Side-chain changes in a minibinder against segregation and condensation protein B

The target was segregation and condensation protein B from Veillonella.

Target sequence: MNTSHLEAVLFSAAKPLSIDVLMDVFDLSKEEVEIYIDTLASELIEAERGIRIRVSAAGVELVSDSSSSEYVGHIRKKEDKLSNAAMETLAVIAYKQPITKAEIEEVRGVNSDKVIKQLLSRALIAELGHKDTVGRPILYGTTDEFLRSTGVTSIDDLHKELDITNESDELNND

Starting minibinder sequence: SVEDKIAKSEDKLDALEELIATVAAKIVRFKELIANSGGKNLEKYEDILARLQRADVKIKEIYAQEQEVLAALEAEAAQ

All structures and outcomes described here were predicted computationally and judged at the binding interface, not measured.

1. The first round made the change Lys44Thr in the binder's second helix, where the lysine had grazed target Ser66. According to the prediction, the variant bound far better than the starting design, and it became the running best. Thr44 lightly brushed target Ile45, while binder Ile48 exchanged its contact with target Ala41 for one with Ile45. The benefit may therefore have been indirect, coming from a better fit between the two isoleucines.

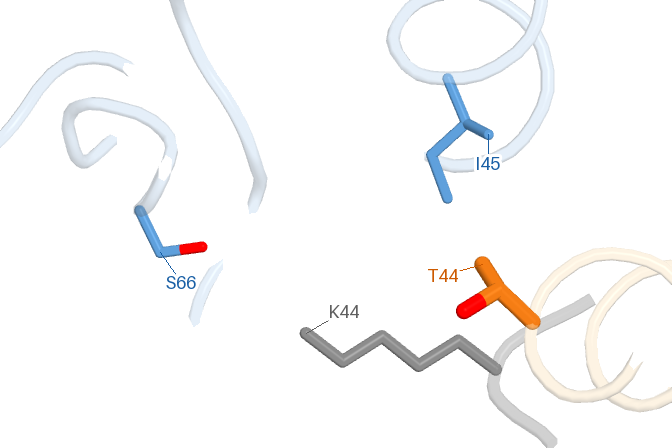
Lys44Thr with target Ile45 and Ser66, showing the old side chain in gray, the new one in orange and target residues in blue. The close-ups each come from a single predicted structure, whose polar contacts are dashed; the discussion ignores those that don't recur across predictions.

2. Ile62Trp replaced a second-helix isoleucine that rested against target Glu32. Predicted binding fell sharply, and the change was dropped. The tryptophan reached target Glu31, Glu32 and Ile35, and polar contacts formed elsewhere, but binder Leu19, Tyr45 and Arg51 lost their packing against target Ile35, Ile45 and Asp38, respectively. The large ring probably shifted the binder at the expense of the wider interface.

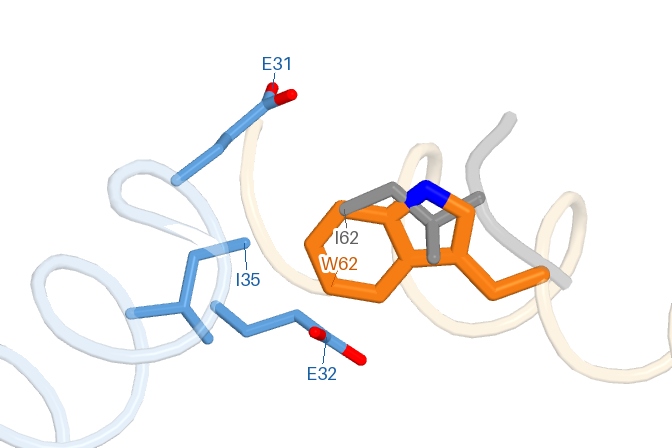
Ile62Trp with target Glu31, Glu32 and Ile35.

3. Ala15Trp enlarged a first-helix residue that only just reached target Tyr36. The computed verdict was reduced binding, so the alanine stayed. Trp15 lay against target Leu28 and Tyr36, but binder Leu19 lost contact with target Thr39, suggesting that the added bulk disturbed more useful packing a helical turn away.

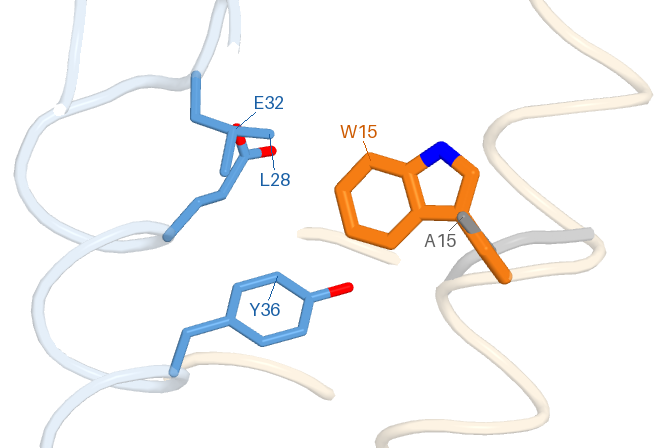
Ala15Trp with target Leu28, Glu32 and Tyr36.

4. Arg29Gly removed a first-helix side chain that lay against target Glu46 and formed a salt bridge with it. Checked in silico, the variant looked about level with the running best and was not adopted. Gly29 scarcely reached Glu46, and binder Tyr45 parted from target Ile45. New contacts may have compensated: binder Thr22 and Val23 met target Thr39, and binder Lys58 formed a salt bridge with target Glu31.

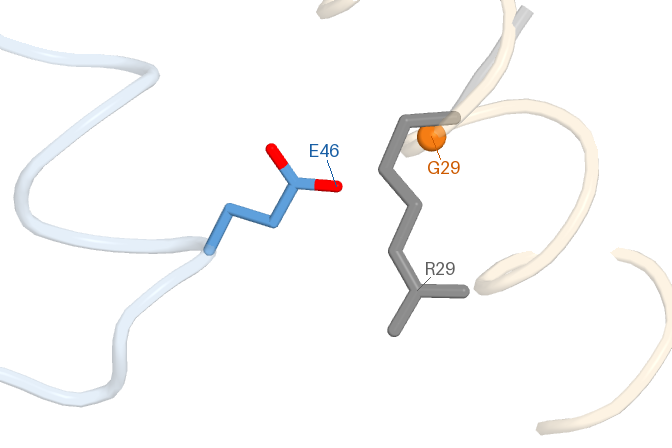
Arg29Gly with target Glu46.

5. Lys58Tyr altered a second-helix lysine that lay across target Glu31 and Ile35. The variant was predicted to bind far worse than the running best and was set aside. Tyr58 kept only a glancing contact with Ile35. A rigid aromatic ring may have been hard to accommodate beside the acidic Glu31, although the contacts alone did not explain so large a loss.

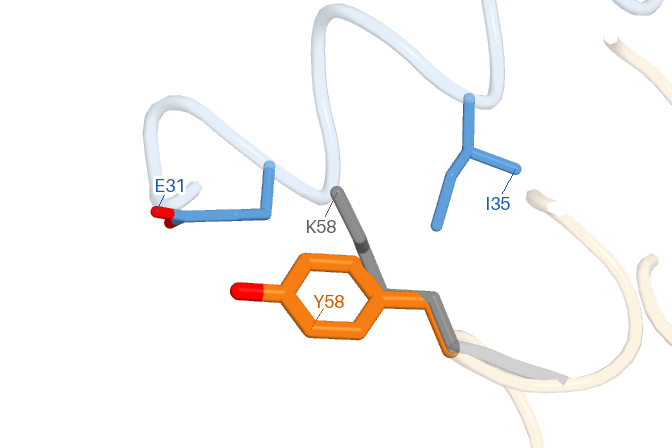
Lys58Tyr with target Glu31 and Ile35.

6. Leu19Gln placed a polar amide in the first helix, where leucine had nestled among target Ile35, Tyr36 and Thr39. Modelled binding went down, and the leucine was retained. Gln19 still touched Tyr36 and made a hydrogen bond to Thr39, but it lost Ile35. Neither that bond nor a new salt bridge from binder Lys58 to target Glu31 appeared to repay the lost hydrophobic packing.

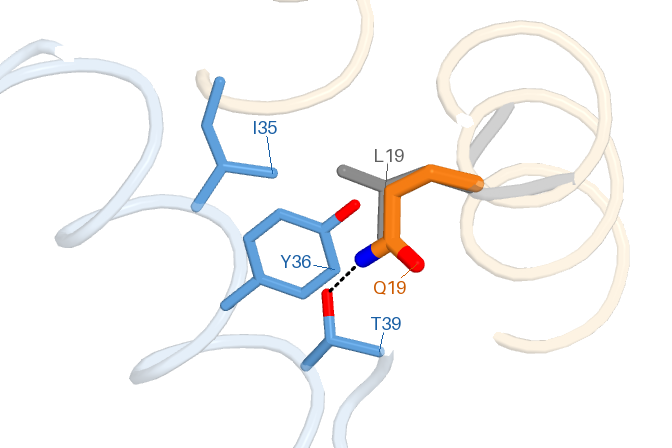
Leu19Gln with target Ile35, Tyr36 and Thr39.

7. Leu19Lys put a positive charge in place of the same leucine, against target Ile35, Tyr36 and Thr39. The predicted verdict was greatly reduced binding, and the running best stood. The binder could no longer be placed reliably on the target. Although the surrounding surface was acidic, this patch was largely nonpolar, and burying a charge there was probably costly.

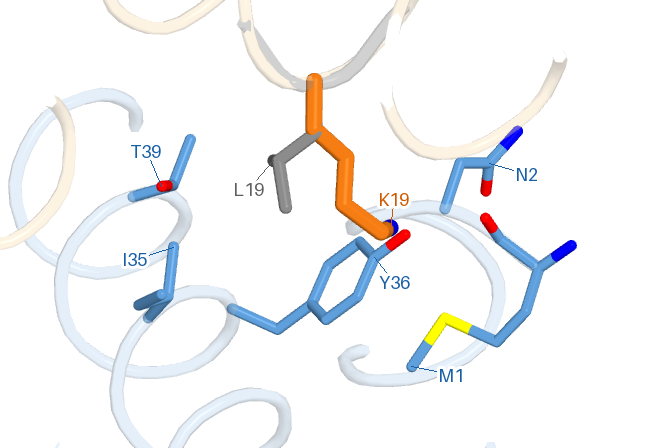
Leu19Lys laid onto the earlier design's pose, with target Met1, Asn2, Ile35, Tyr36 and Thr39.

8. Lys12His exchanged a first-helix lysine that formed a salt bridge with target Glu32. In silico, the change made little difference, and it was not carried forward. His12 made a hydrogen bond to the same glutamate, which suggested that a polar partner could serve here without a full positive charge.

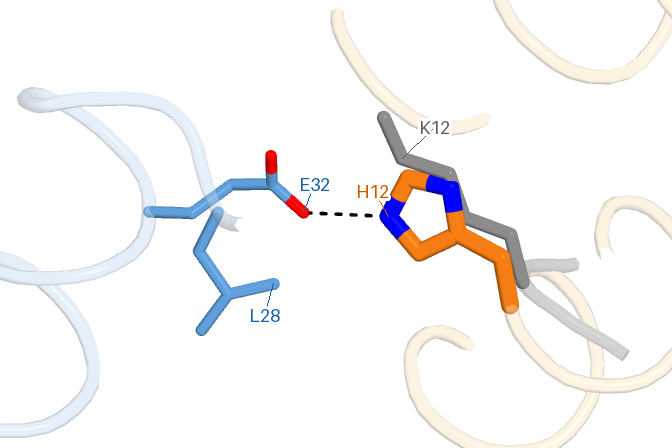
Lys12His with target Leu28 and Glu32.

9. Ile59Val shortened a second-helix side chain that pressed against target Ile35. According to the prediction, the variant bound better, and it became the running best, with Lys44Thr still in place. Val59 made only marginal contact with Ile35, so the contacts offered no direct explanation. Possibly the smaller, still hydrophobic residue let the helices settle together more comfortably.

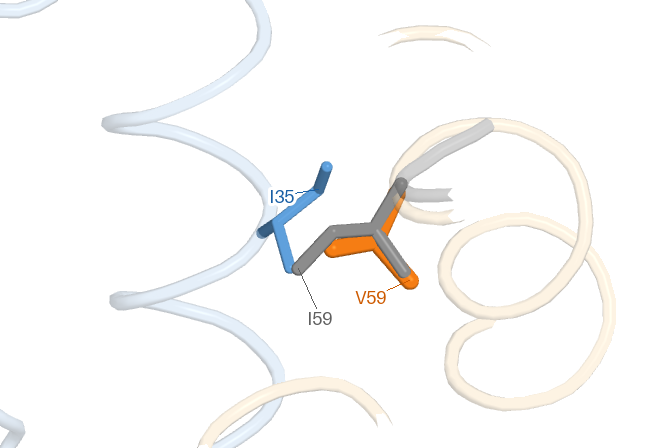
Ile59Val with target Ile35.

10. Ala55Glu introduced an acid into the second helix, where alanine had sat against target Ile35. Computed binding dropped steeply, and the change was discarded. Glu55 still touched Ile35 but also came up against target Asp38. Repulsion between the negative charges probably contributed, as may the difficulty of fitting a longer side chain into the space.

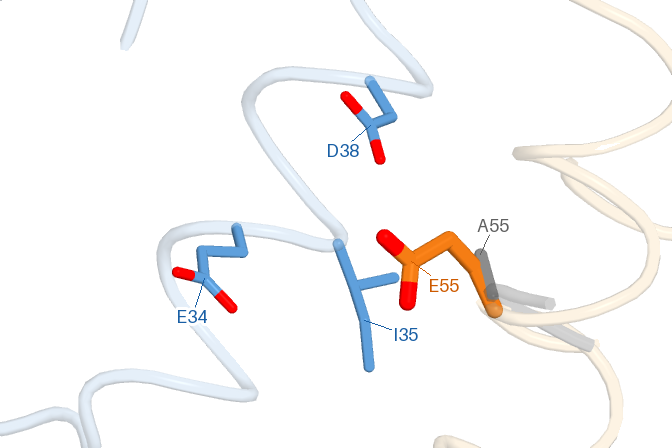
Ala55Glu with target Glu34, Ile35 and Asp38.

11. Phe30Met replaced a first-helix ring that covered target Ser42, Ile45 and Glu46. The modelled verdict was much weaker binding, so the phenylalanine remained. Met30 retained only Ser42, and binder Lys26 lost its packing against Glu46. The flexible methionine seemingly could not reproduce the ring's broad surface or its support for the neighbouring lysine.

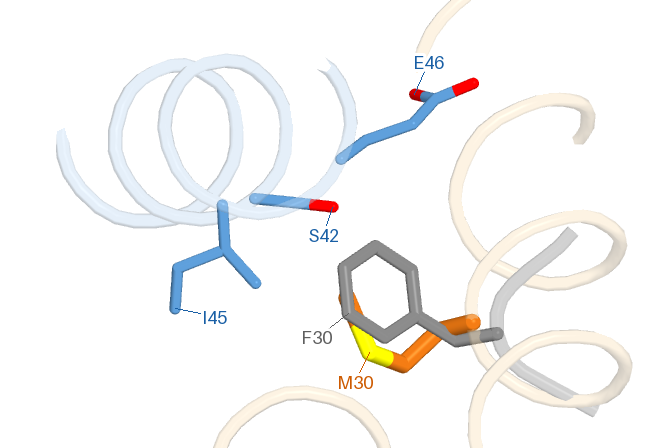
Phe30Met with target Ser42, Ile45 and Glu46.

12. Lys58Asn returned to the lysine touching target Glu31 and Ile35, which in the running best now also formed a salt bridge with Glu31. Checked computationally, binding looked essentially unchanged, and the lysine was kept. Asn58 lost Glu31 and merely skimmed Ile35, much as tyrosine had. The lysine's contacts thus seemed dispensable, and the tyrosine's penalty more likely arose from its bulk or shape.

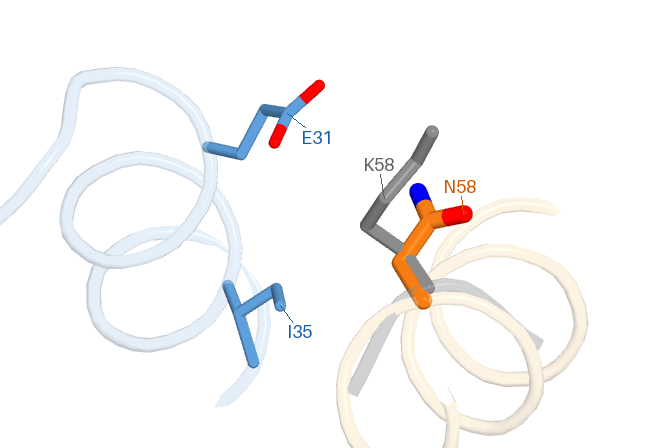
Lys58Asn with target Glu31 and Ile35.

13. Ala55Leu put a larger hydrophobic residue in place of the alanine facing target Ile35. The variant was predicted to bind far worse than the running best and was rejected. The binder adopted a different pose, with Leu55 against target Leu158, Glu161 and Leu162. Together with Ala55Glu, this implied that the original site had little room at this position, whatever the charge.

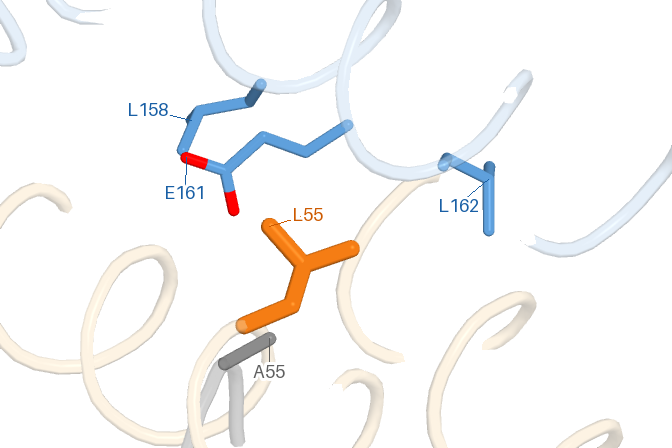
Ala55Leu with target Leu158, Glu161 and Leu162, the old binder laid onto the new pose.

14. Lys26Leu removed the charge from a first-helix residue that lay along target Glu43 and Glu46 and formed a salt bridge with the latter. Expected binding fell a long way, and the running best was retained. No dependable arrangement of the complex emerged. A branched hydrocarbon presumably made a poor neighbour for two glutamates, shielding them from water without offering a countercharge.

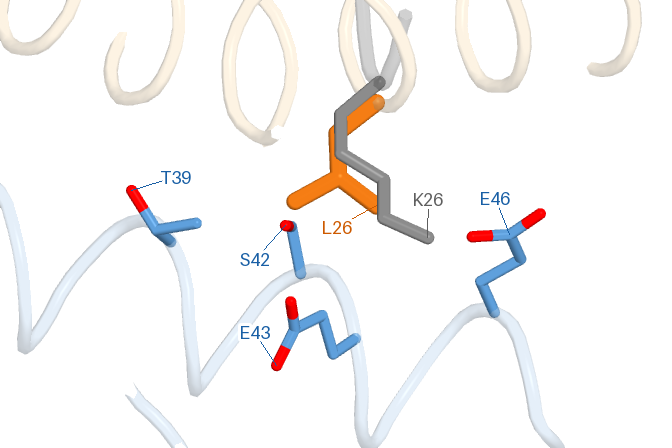
Lys26Leu laid onto the earlier design's pose, with target Thr39, Ser42, Glu43 and Glu46.

15. Leu19Phe substituted an aromatic ring for the leucine contacting target Ile35, Tyr36 and Thr39. The computed verdict was severely reduced binding, and the change was not kept. The binder's placement was too uncertain for contacts to be assigned. Taken with the glutamine and lysine variants, this suggested that the patch required leucine's size and shape as well as its hydrophobicity.

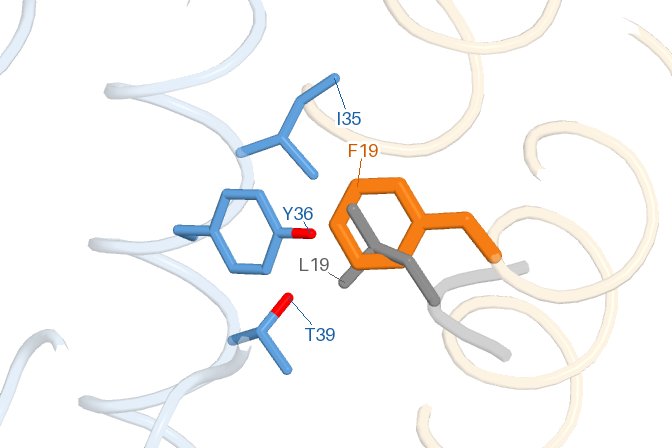
Leu19Phe with target Ile35, Tyr36 and Thr39.

The best design overall combined Lys44Thr and Ile59Val. It was predicted to bind far better than the starting design, and its interface was modelled with confidence.

Final sequence: SVEDKIAKSEDKLDALEELIATVAAKIVRFKELIANSGGKNLETYEDILARLQRADVKVKEIYAQEQEVLAALEAEAAQ

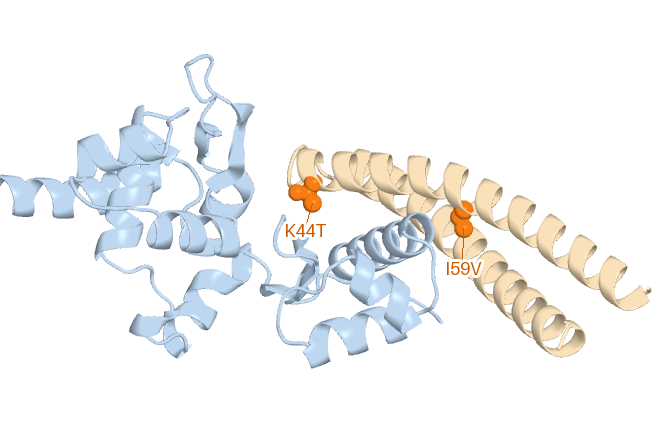
The final complex, with the target in pale blue, the binder in pale orange and the side chains from Lys44Thr and Ile59Val as orange spheres.

The predictions favored a binder whose two helices fitted closely along the target's helical stretch from Glu31 to Glu46. Among the binder positions varied, the interface depended most clearly on a medium-sized aliphatic Leu19 against target Ile35, Tyr36 and Thr39, a positive Lys26 beside target Glu43 and Glu46, an aromatic Phe30 over target Ser42, Ile45 and Glu46, and a small Ala55 facing target Ile35. Binder Tyr45, Ile48 and Leu52 added packing, and Lys8 and Arg51 paired with target Asp27 and Asp38, respectively, although none of these was varied.

Smaller side chains were preferred at binder positions 44 and 59, where threonine and valine made only light contact, while the salt bridges of binder Lys12, Arg29 and Lys58 could each be given up singly at little predicted cost. Within the binder, the predictions argued against large aromatic residues at positions 15, 19, 58 and 62, polar or charged residues at 19, a hydrophobic residue at 26, loss of the ring at 30, and added bulk or negative charge at 55.